Q: How does a small protein grip a surface made largely of alanines, serines and aliphatic side chains, with charged groups scattered among them? That is the problem at this site on an ArsR family transcriptional regulator from Sphingomonadales.

The target sequence is: MASSAKTIRAKVLAVVASSGEAGVIGDDVANALDLHVTQVRSRLSELVAGKKVADSKKRRKGASGRSGCVWVLPEFAPADNDNDTQDGAA

The starting minibinder, 68 residues long, is: MSDSDKDEIRKIMAKDVDELKKKYPGLPEEFLELQKKLAENADLPSKEVTKIVKKQKKILKKYLKKQK

Here is the predicted structure of the unmutated complex.
């Protein structure tokens, strides 16, 4: 594994961007990069913190049969919910 | 576009320029320049990233059509 976290983040971003409005789940990103999903989740967390990737609020079933978050570029994410963006208050 | 085409596009977008030159001969230089721009410019605005990727997807659709 010669790639740095910065290099992997750039590749993850490129894959997410290529999926457009439809988005992509972490399993599909991991398959594209030939990495374990745990490495991809770490890079996705970093990209979300940096506002480069956003949660589309959709779920999609992956090859494992488990539902995964559908990731998109921020311009395709739904607007923040009026009732809560920080702590889940009703 | 088929699920296998979506998978192939993702794999192409996941590669650096050197890998692309080896695995995808005939891929236009324009695509490689755009991929390099994405890799080297971490701070691009989201709308700019989208514009670049739209161009890349057009090129890939033509490239993949030729390979079939």
């Amino acid at each position: 594994m010669a790639s740095s976290a910065k290099t992997i983040r750039a590749k993850v971003l490129a894959v997410v961007a290529s999926s457009g409005e439809a988005g992509v789940i972490g399993d599909d990103v991991a398959n594209a990069l030939d990495l374990h999903v745990t490495q991809v989740r770490s890079r996705l967390s970093e990209l979300v913190a940096g506002k480069k990737v956003a949660d589309s609020k959709k779920r999609r079933k992956g090859a494992s049969g488990r539902s995964g978050c559908v990731w998109v570029l921020p311009e395709f994410a739904p607007a923040d919910n009026d009732n809560d963006t920080q702590d889940g208050a009703a | 576009m088929s699920d296998s085409d979506k998978d192939e596009i993702r794999k192409i977008m996941a590669k650096d320029v050197d890998e692309l030159k080896k695995k995808y001969p005939g891929l236009p230089e324009e695509f490689l320049e755009l991929q390099k721009k994405l890799a080297e410019n971490a701070d691009l605005p989201s709308k700019e990233v989208t514009k670049i990727v739209k161009k890349q997807k057009k090129i890939l659709k033509k490239y993949l059509k030729k390979q079939k």

A: In general, it has to cover nonpolar surface while giving any buried polar group a partner. All structures and outcomes here come from computation, not experiment. Each candidate is compared with its parent, the best design up to that point.

Q: What happens to predicted affinity with M13L and S46G in the binder?

A: It falls sharply. In the parent, Met13 in helix 1 rests against the target's Ala14 and Ser18, while Ser46 in helix 4 grazes target Leu73, Pro74 and Glu75. The candidate has no reliable bound arrangement. Branched leucine may fit poorly, or glycine may weaken the helix.

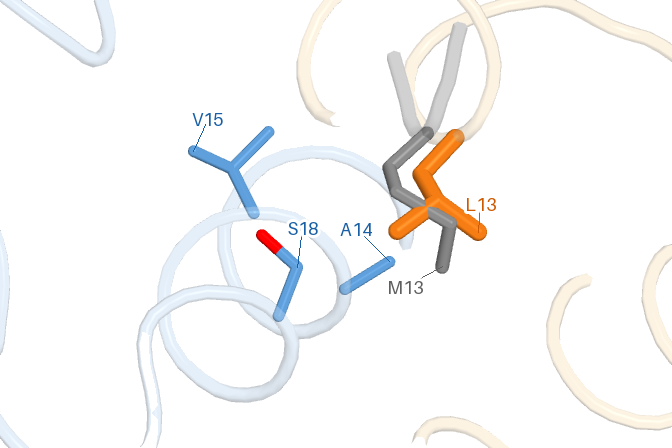
M13L beside target Ala14, Val15 and Ser18, with the old side chain gray, the new one orange and target residues blue. Here and below, any dashes link polar atoms that lie close in one sampled model; a bond that most other predictions lack is treated as absent in the text.

Q: Would you expect R10K with D16Y to loosen the binder's hold?

A: Yes, the predicted hold loosens greatly, with no dependable placement. The parent's Arg10, in helix 1, lies across target Val15, Val24 and Asp28, whereas its loop residue Asp16 only brushes target Lys11. Lysine keeps the charge but lacks arginine's flat guanidinium group, which may matter, though the tyrosine could also be responsible.

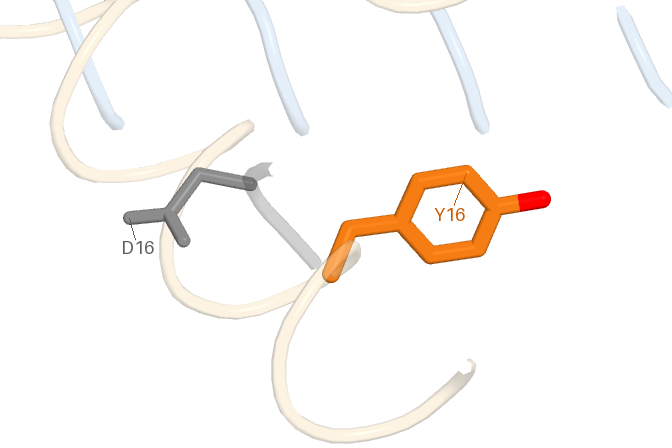
D16Y, laid onto the parent's pose, with no target residue near enough to draw.

Q: Is the binder improved by I9V and R10E?

A: It appears not; modelled binding is far worse and the pose uncertain. The binder's Ile9, in helix 1, hardly reaches target Ser18. The likelier cause is Glu10, which would put a negative charge near target Asp28.

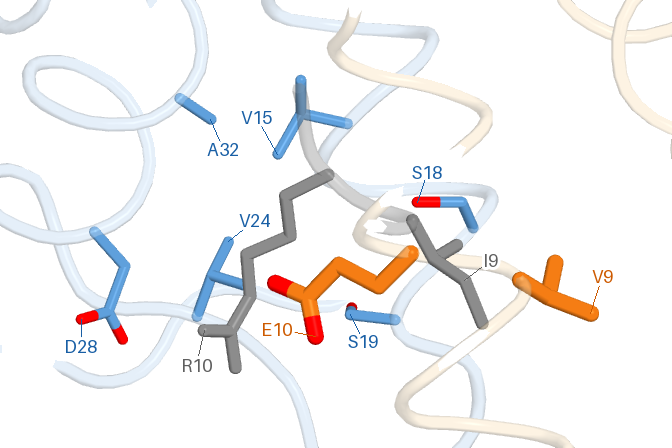
R10E and I9V with target Val15, Ser18, Val24 and Asp28.

Q: Are A42G and S46G harmful or helpful to the complex?

A: Harmful, by prediction. Binder loop position 42 still skims target Lys52, but Gly46 keeps only a faint contact with target Glu75. The binder shifts, and its Asp16 gains a salt bridge to target Lys11. The added flexibility of two glycines may outweigh that gain.

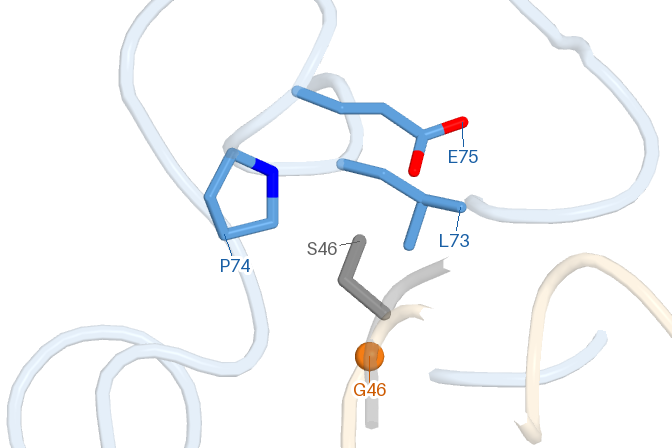
S46G near target Leu73, Pro74 and Glu75.

Q: How do S46F and K47Y change affinity?

A: They probably lower it a great deal, and no clear complex emerges. Both helix 4 positions lightly touch target Glu75 in the parent. Two aromatic rings may crowd that spot, and they remove a positive charge near the acid.

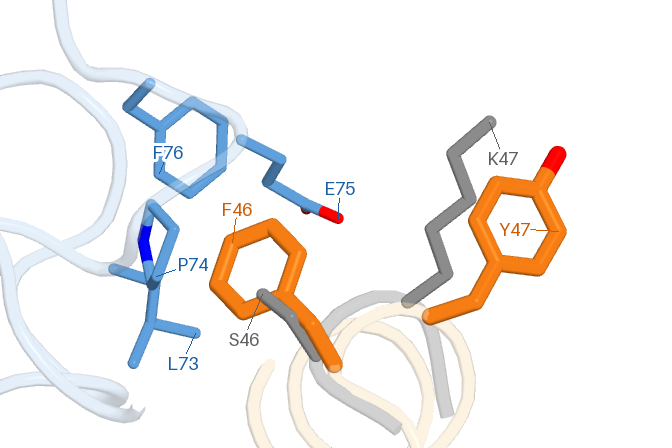
S46F and K47Y, laid onto the parent's pose, by target Leu73, Pro74, Glu75 and Phe76.

Q: Explain what R10G does to binding.

A: It severely impairs predicted binding, leaving no trustworthy pose. This change stands alone, so it shows that the binder's Arg10 matters. Glycine cannot cover target Val15 and Val24 or complement target Asp28, and it may also destabilize helix 1.

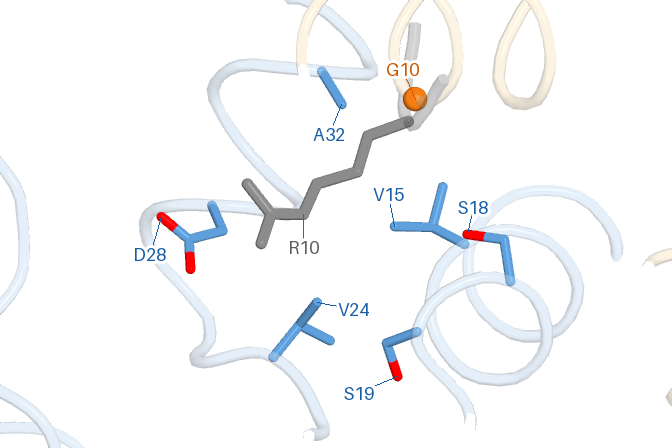
R10G facing target Val15, Ser19, Val24 and Asp28.

Q: Describe the change in predicted affinity from K6M and V49Y.

A: It rises, and this candidate becomes the parent. In helix 4, Val49 only skimmed target Ala17 and Leu73, whereas Tyr49 lies against target Leu13, Ala14 and Ala17. Small alanines plausibly leave room for a broad ring. In helix 1, Lys6 had no steady contact, and Met6 just reaches target Ser18 and Ser19. The pose also shifts: binder Arg10 hydrogen-bonds to target Ser19, and binder Lys11 meets target Ala32. The contacts point toward the tyrosine, but neither change is tested alone.

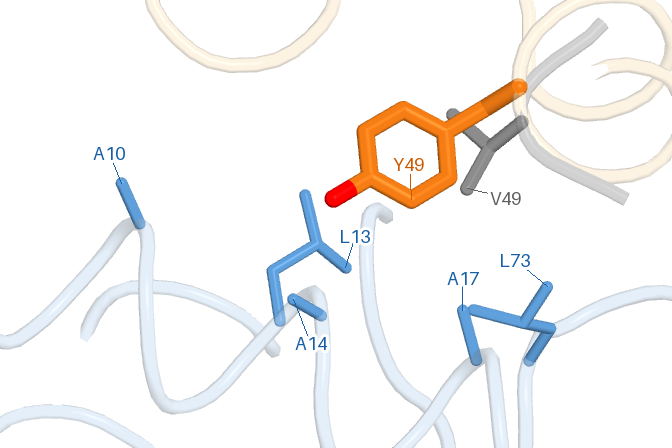
V49Y with target Leu13, Ala14, Ala17 and Leu73.

Q: Would you expect T50H and V53N to loosen the hold?

A: Yes, drastically; the prediction no longer settles on a pose. In the parent's helix 4, Thr50 hydrogen-bonds to target Glu75, and Val53 sits against target Ala17 and Ser18. Histidine may disrupt that bond, and asparagine would put a polar amide where valine offered nonpolar packing.

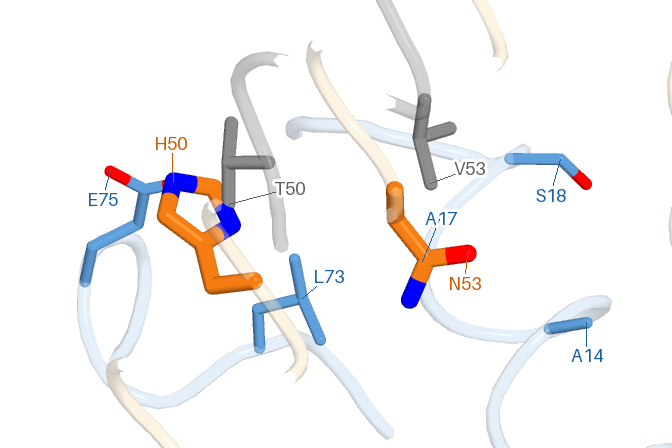
T50H and V53N near target Ala17, Ser18 and Glu75.

Q: Is the binder improved by M13L with E19R?

A: It appears not; computed binding is much worse, with no convincing placement. The parent's Glu19, in helix 2, forms a salt bridge with target Lys11, which arginine would repel. Met13's fit against target Ala14 and Ser18 is also at stake. Leucine there has now accompanied two large losses, though always with another change.

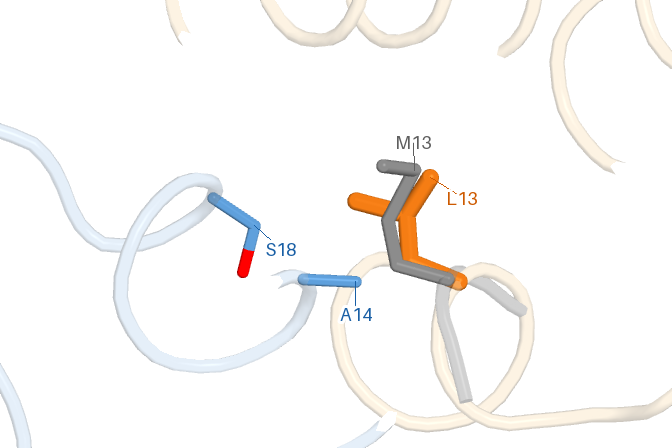
M13L beside target Ala14 and Ser18.

Q: Is D43E harmful or helpful?

A: Neither; it is predicted to be roughly neutral, and the parent stays. Either acid in this binder loop only grazes target Lys52, so the extra methylene seems to add nothing.

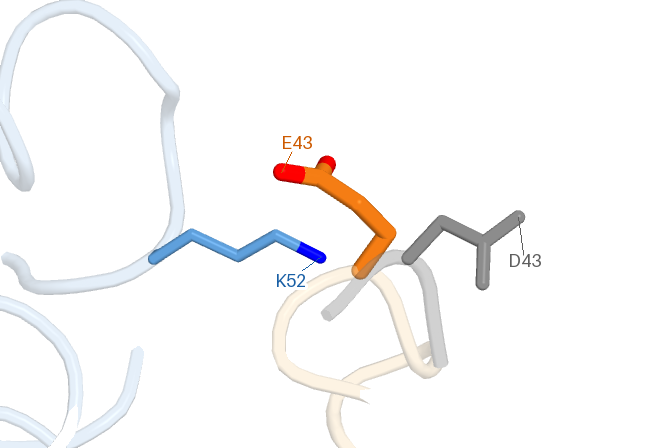
D43E next to target Lys52.

Q: How do M13F and A42T change affinity?

A: They probably raise it, and both carry forward. Phe13 keeps methionine's contact with target Ser18, though not with target Ala14 in this model. Where Ala42 hardly met target Lys52, Thr42 nestles against target Ala10 and Leu13, perhaps extending the covered nonpolar patch. Binder Ser46 now packs against target Glu75 and binder Lys47 makes a backbone hydrogen bond to it, while binder Val53 leaves target Ser18. The credit belongs to the pair.

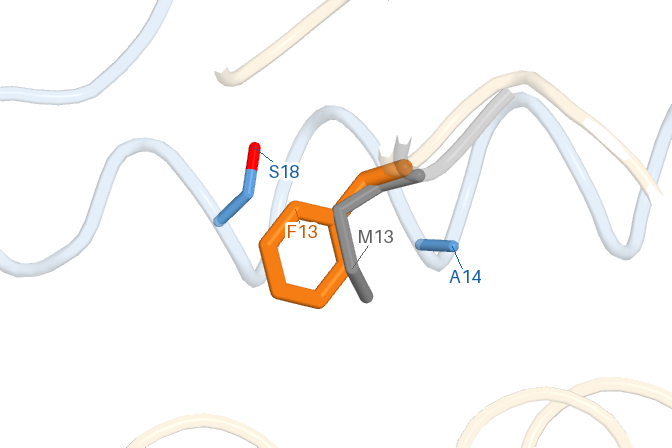
M13F beside target Ala14 and Ser18.

Q: Explain what T42Y does to binding.

A: It impairs predicted binding. Tyrosine reaches target Arg9, Leu13, Leu47 and Lys52 but gives up target Ala10, and binder Ser46 stops packing against target Glu75. The ring may be bulky enough to disturb the neighboring fit. Touching more residues need not mean binding better.

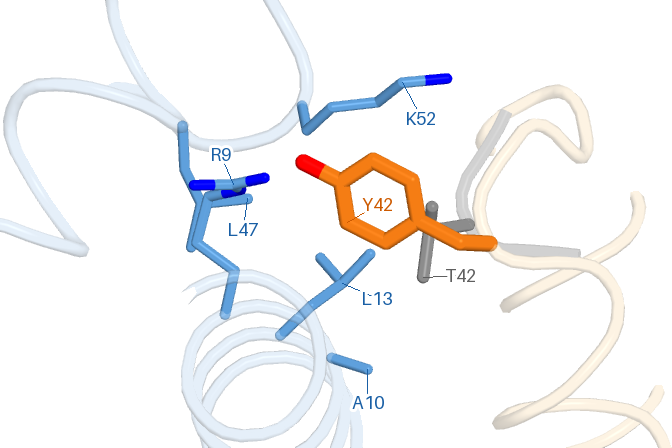
T42Y among target Arg9, Ala10, Leu13, Leu47 and Lys52.

Q: What happens to predicted affinity with T42V and S46A?

A: It falls. Val42 keeps target Ala10 but loses Leu13. Ala46 cannot make serine's hydrogen bond to target Glu75 and merely brushes target Pro74. The binder also loses Lys47's backbone bond and Glu19's salt bridge, although its Leu44 gains a backbone bond to target Lys52. Each change removes a hydroxyl, and either could matter.

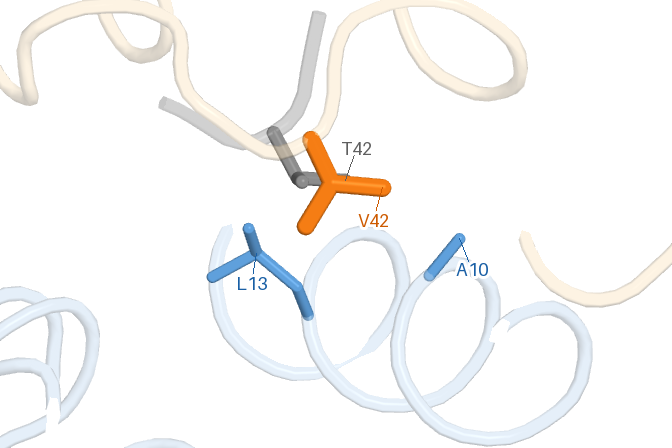
T42V against target Ala10 and Leu13.

Q: Would you expect T50Y to loosen the hold?

A: No, the modelled hold tightens, making this the parent. Position 50 trades its hydrogen bond to target Glu75 for packing against target Gly20, Leu73 and Phe76. Covering that nonpolar surface apparently repays the loss. Binder Asp43 gains a backbone hydrogen bond to target Lys52, and binder Tyr49 bonds to the backbone of target Ala14, while binder Ser46 loses its packing against Glu75.

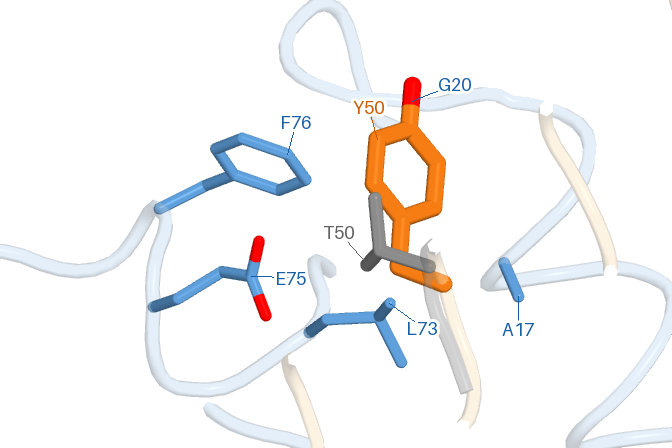
T50Y with target Gly20, Leu73, Glu75 and Phe76.

Q: Is the binder improved by K11Y and A14L?

A: It appears not; predicted binding worsens greatly, with no credible pose. In the parent's helix 1, Lys11 rests on target Ala32, and the binder's Ala14 fits against target Ala32 and Leu33. Bulkier side chains may hold the helix away from that surface.

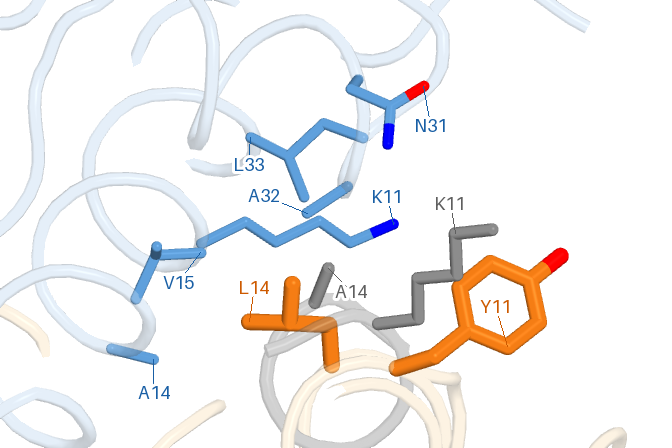
A14L and K11Y near target Val15, Asn31, Ala32 and Leu33.

Q: Are A14D and T42E harmful or helpful?

A: Very harmful in the prediction, which cannot place the binder reliably. The parent's Ala14 faces target Ala32 and Leu33, and its Thr42 faces target Ala10 and Leu13. Burying a carboxylate against either nonpolar patch would probably be costly.

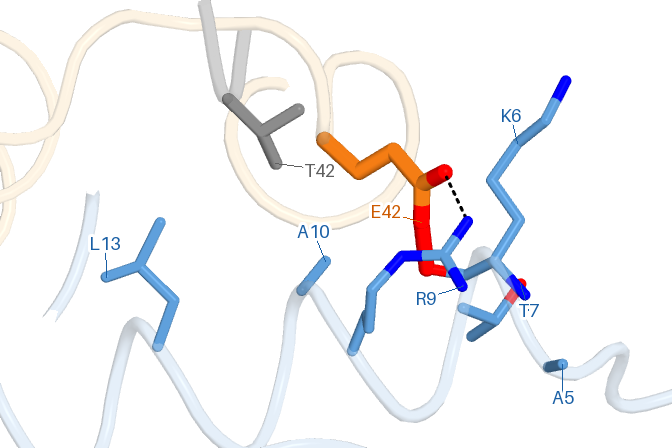
T42E near target Lys6, Arg9, Ala10 and Leu13.

Q: Which design comes out best overall?

A: The one carrying K6M, M13F, A42T, V49Y and T50Y. It is predicted to bind far better than the start, with a confidently modelled interface.

Its sequence is: MSDSDMDEIRKIFAKDVDELKKKYPGLPEEFLELQKKLAENTDLPSKEYYKIVKKQKKILKKYLKKQK

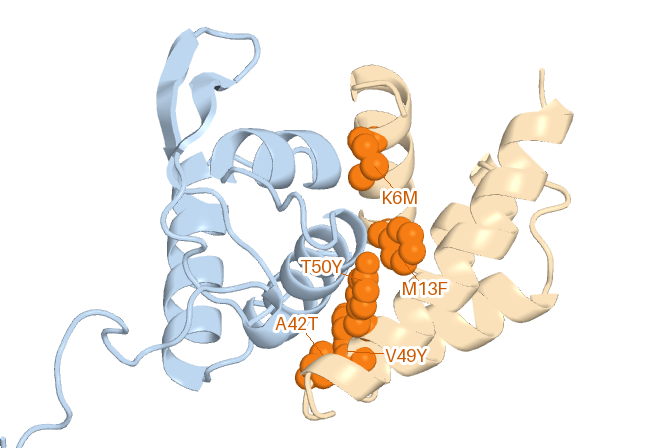
The final complex, with the target pale blue, the binder pale orange and side chains that differ from the start as orange spheres.

Q: So what does this target want from a binder?

A: The predictions favor aromatic coverage from helix 4: Tyr49 over target Leu13 and Ala17, and Tyr50 over target Gly20, Leu73 and Phe76. Only the gain from Tyr50 is isolated. In helix 1 they favor Arg10, which spans target Val15 and Val24 and hydrogen-bonds to target Ser19 and the Gly23 backbone, despite sitting near the target's Arg60. Binder Phe13 covers target Ala14 and Ser18 in the final model.

Around these, the favored binder side chains are compact: Ala14, Thr42 and Val53 against nonpolar patches, and Ser46 offering a hydroxyl to target Glu75. Binder Glu19 pairs with target Lys11, and binder Lys57 bonds to the backbone of target Ser18.

The predictions argue directly against glycine at binder position 10 and tyrosine at 42. Less certainly, since those changes come in pairs, they disfavor leucine at 13, replacing Ser46, reversing the charge at 10 or 19, adding bulk at 11 and 14, acids at 14 and 42, and an amide at 53.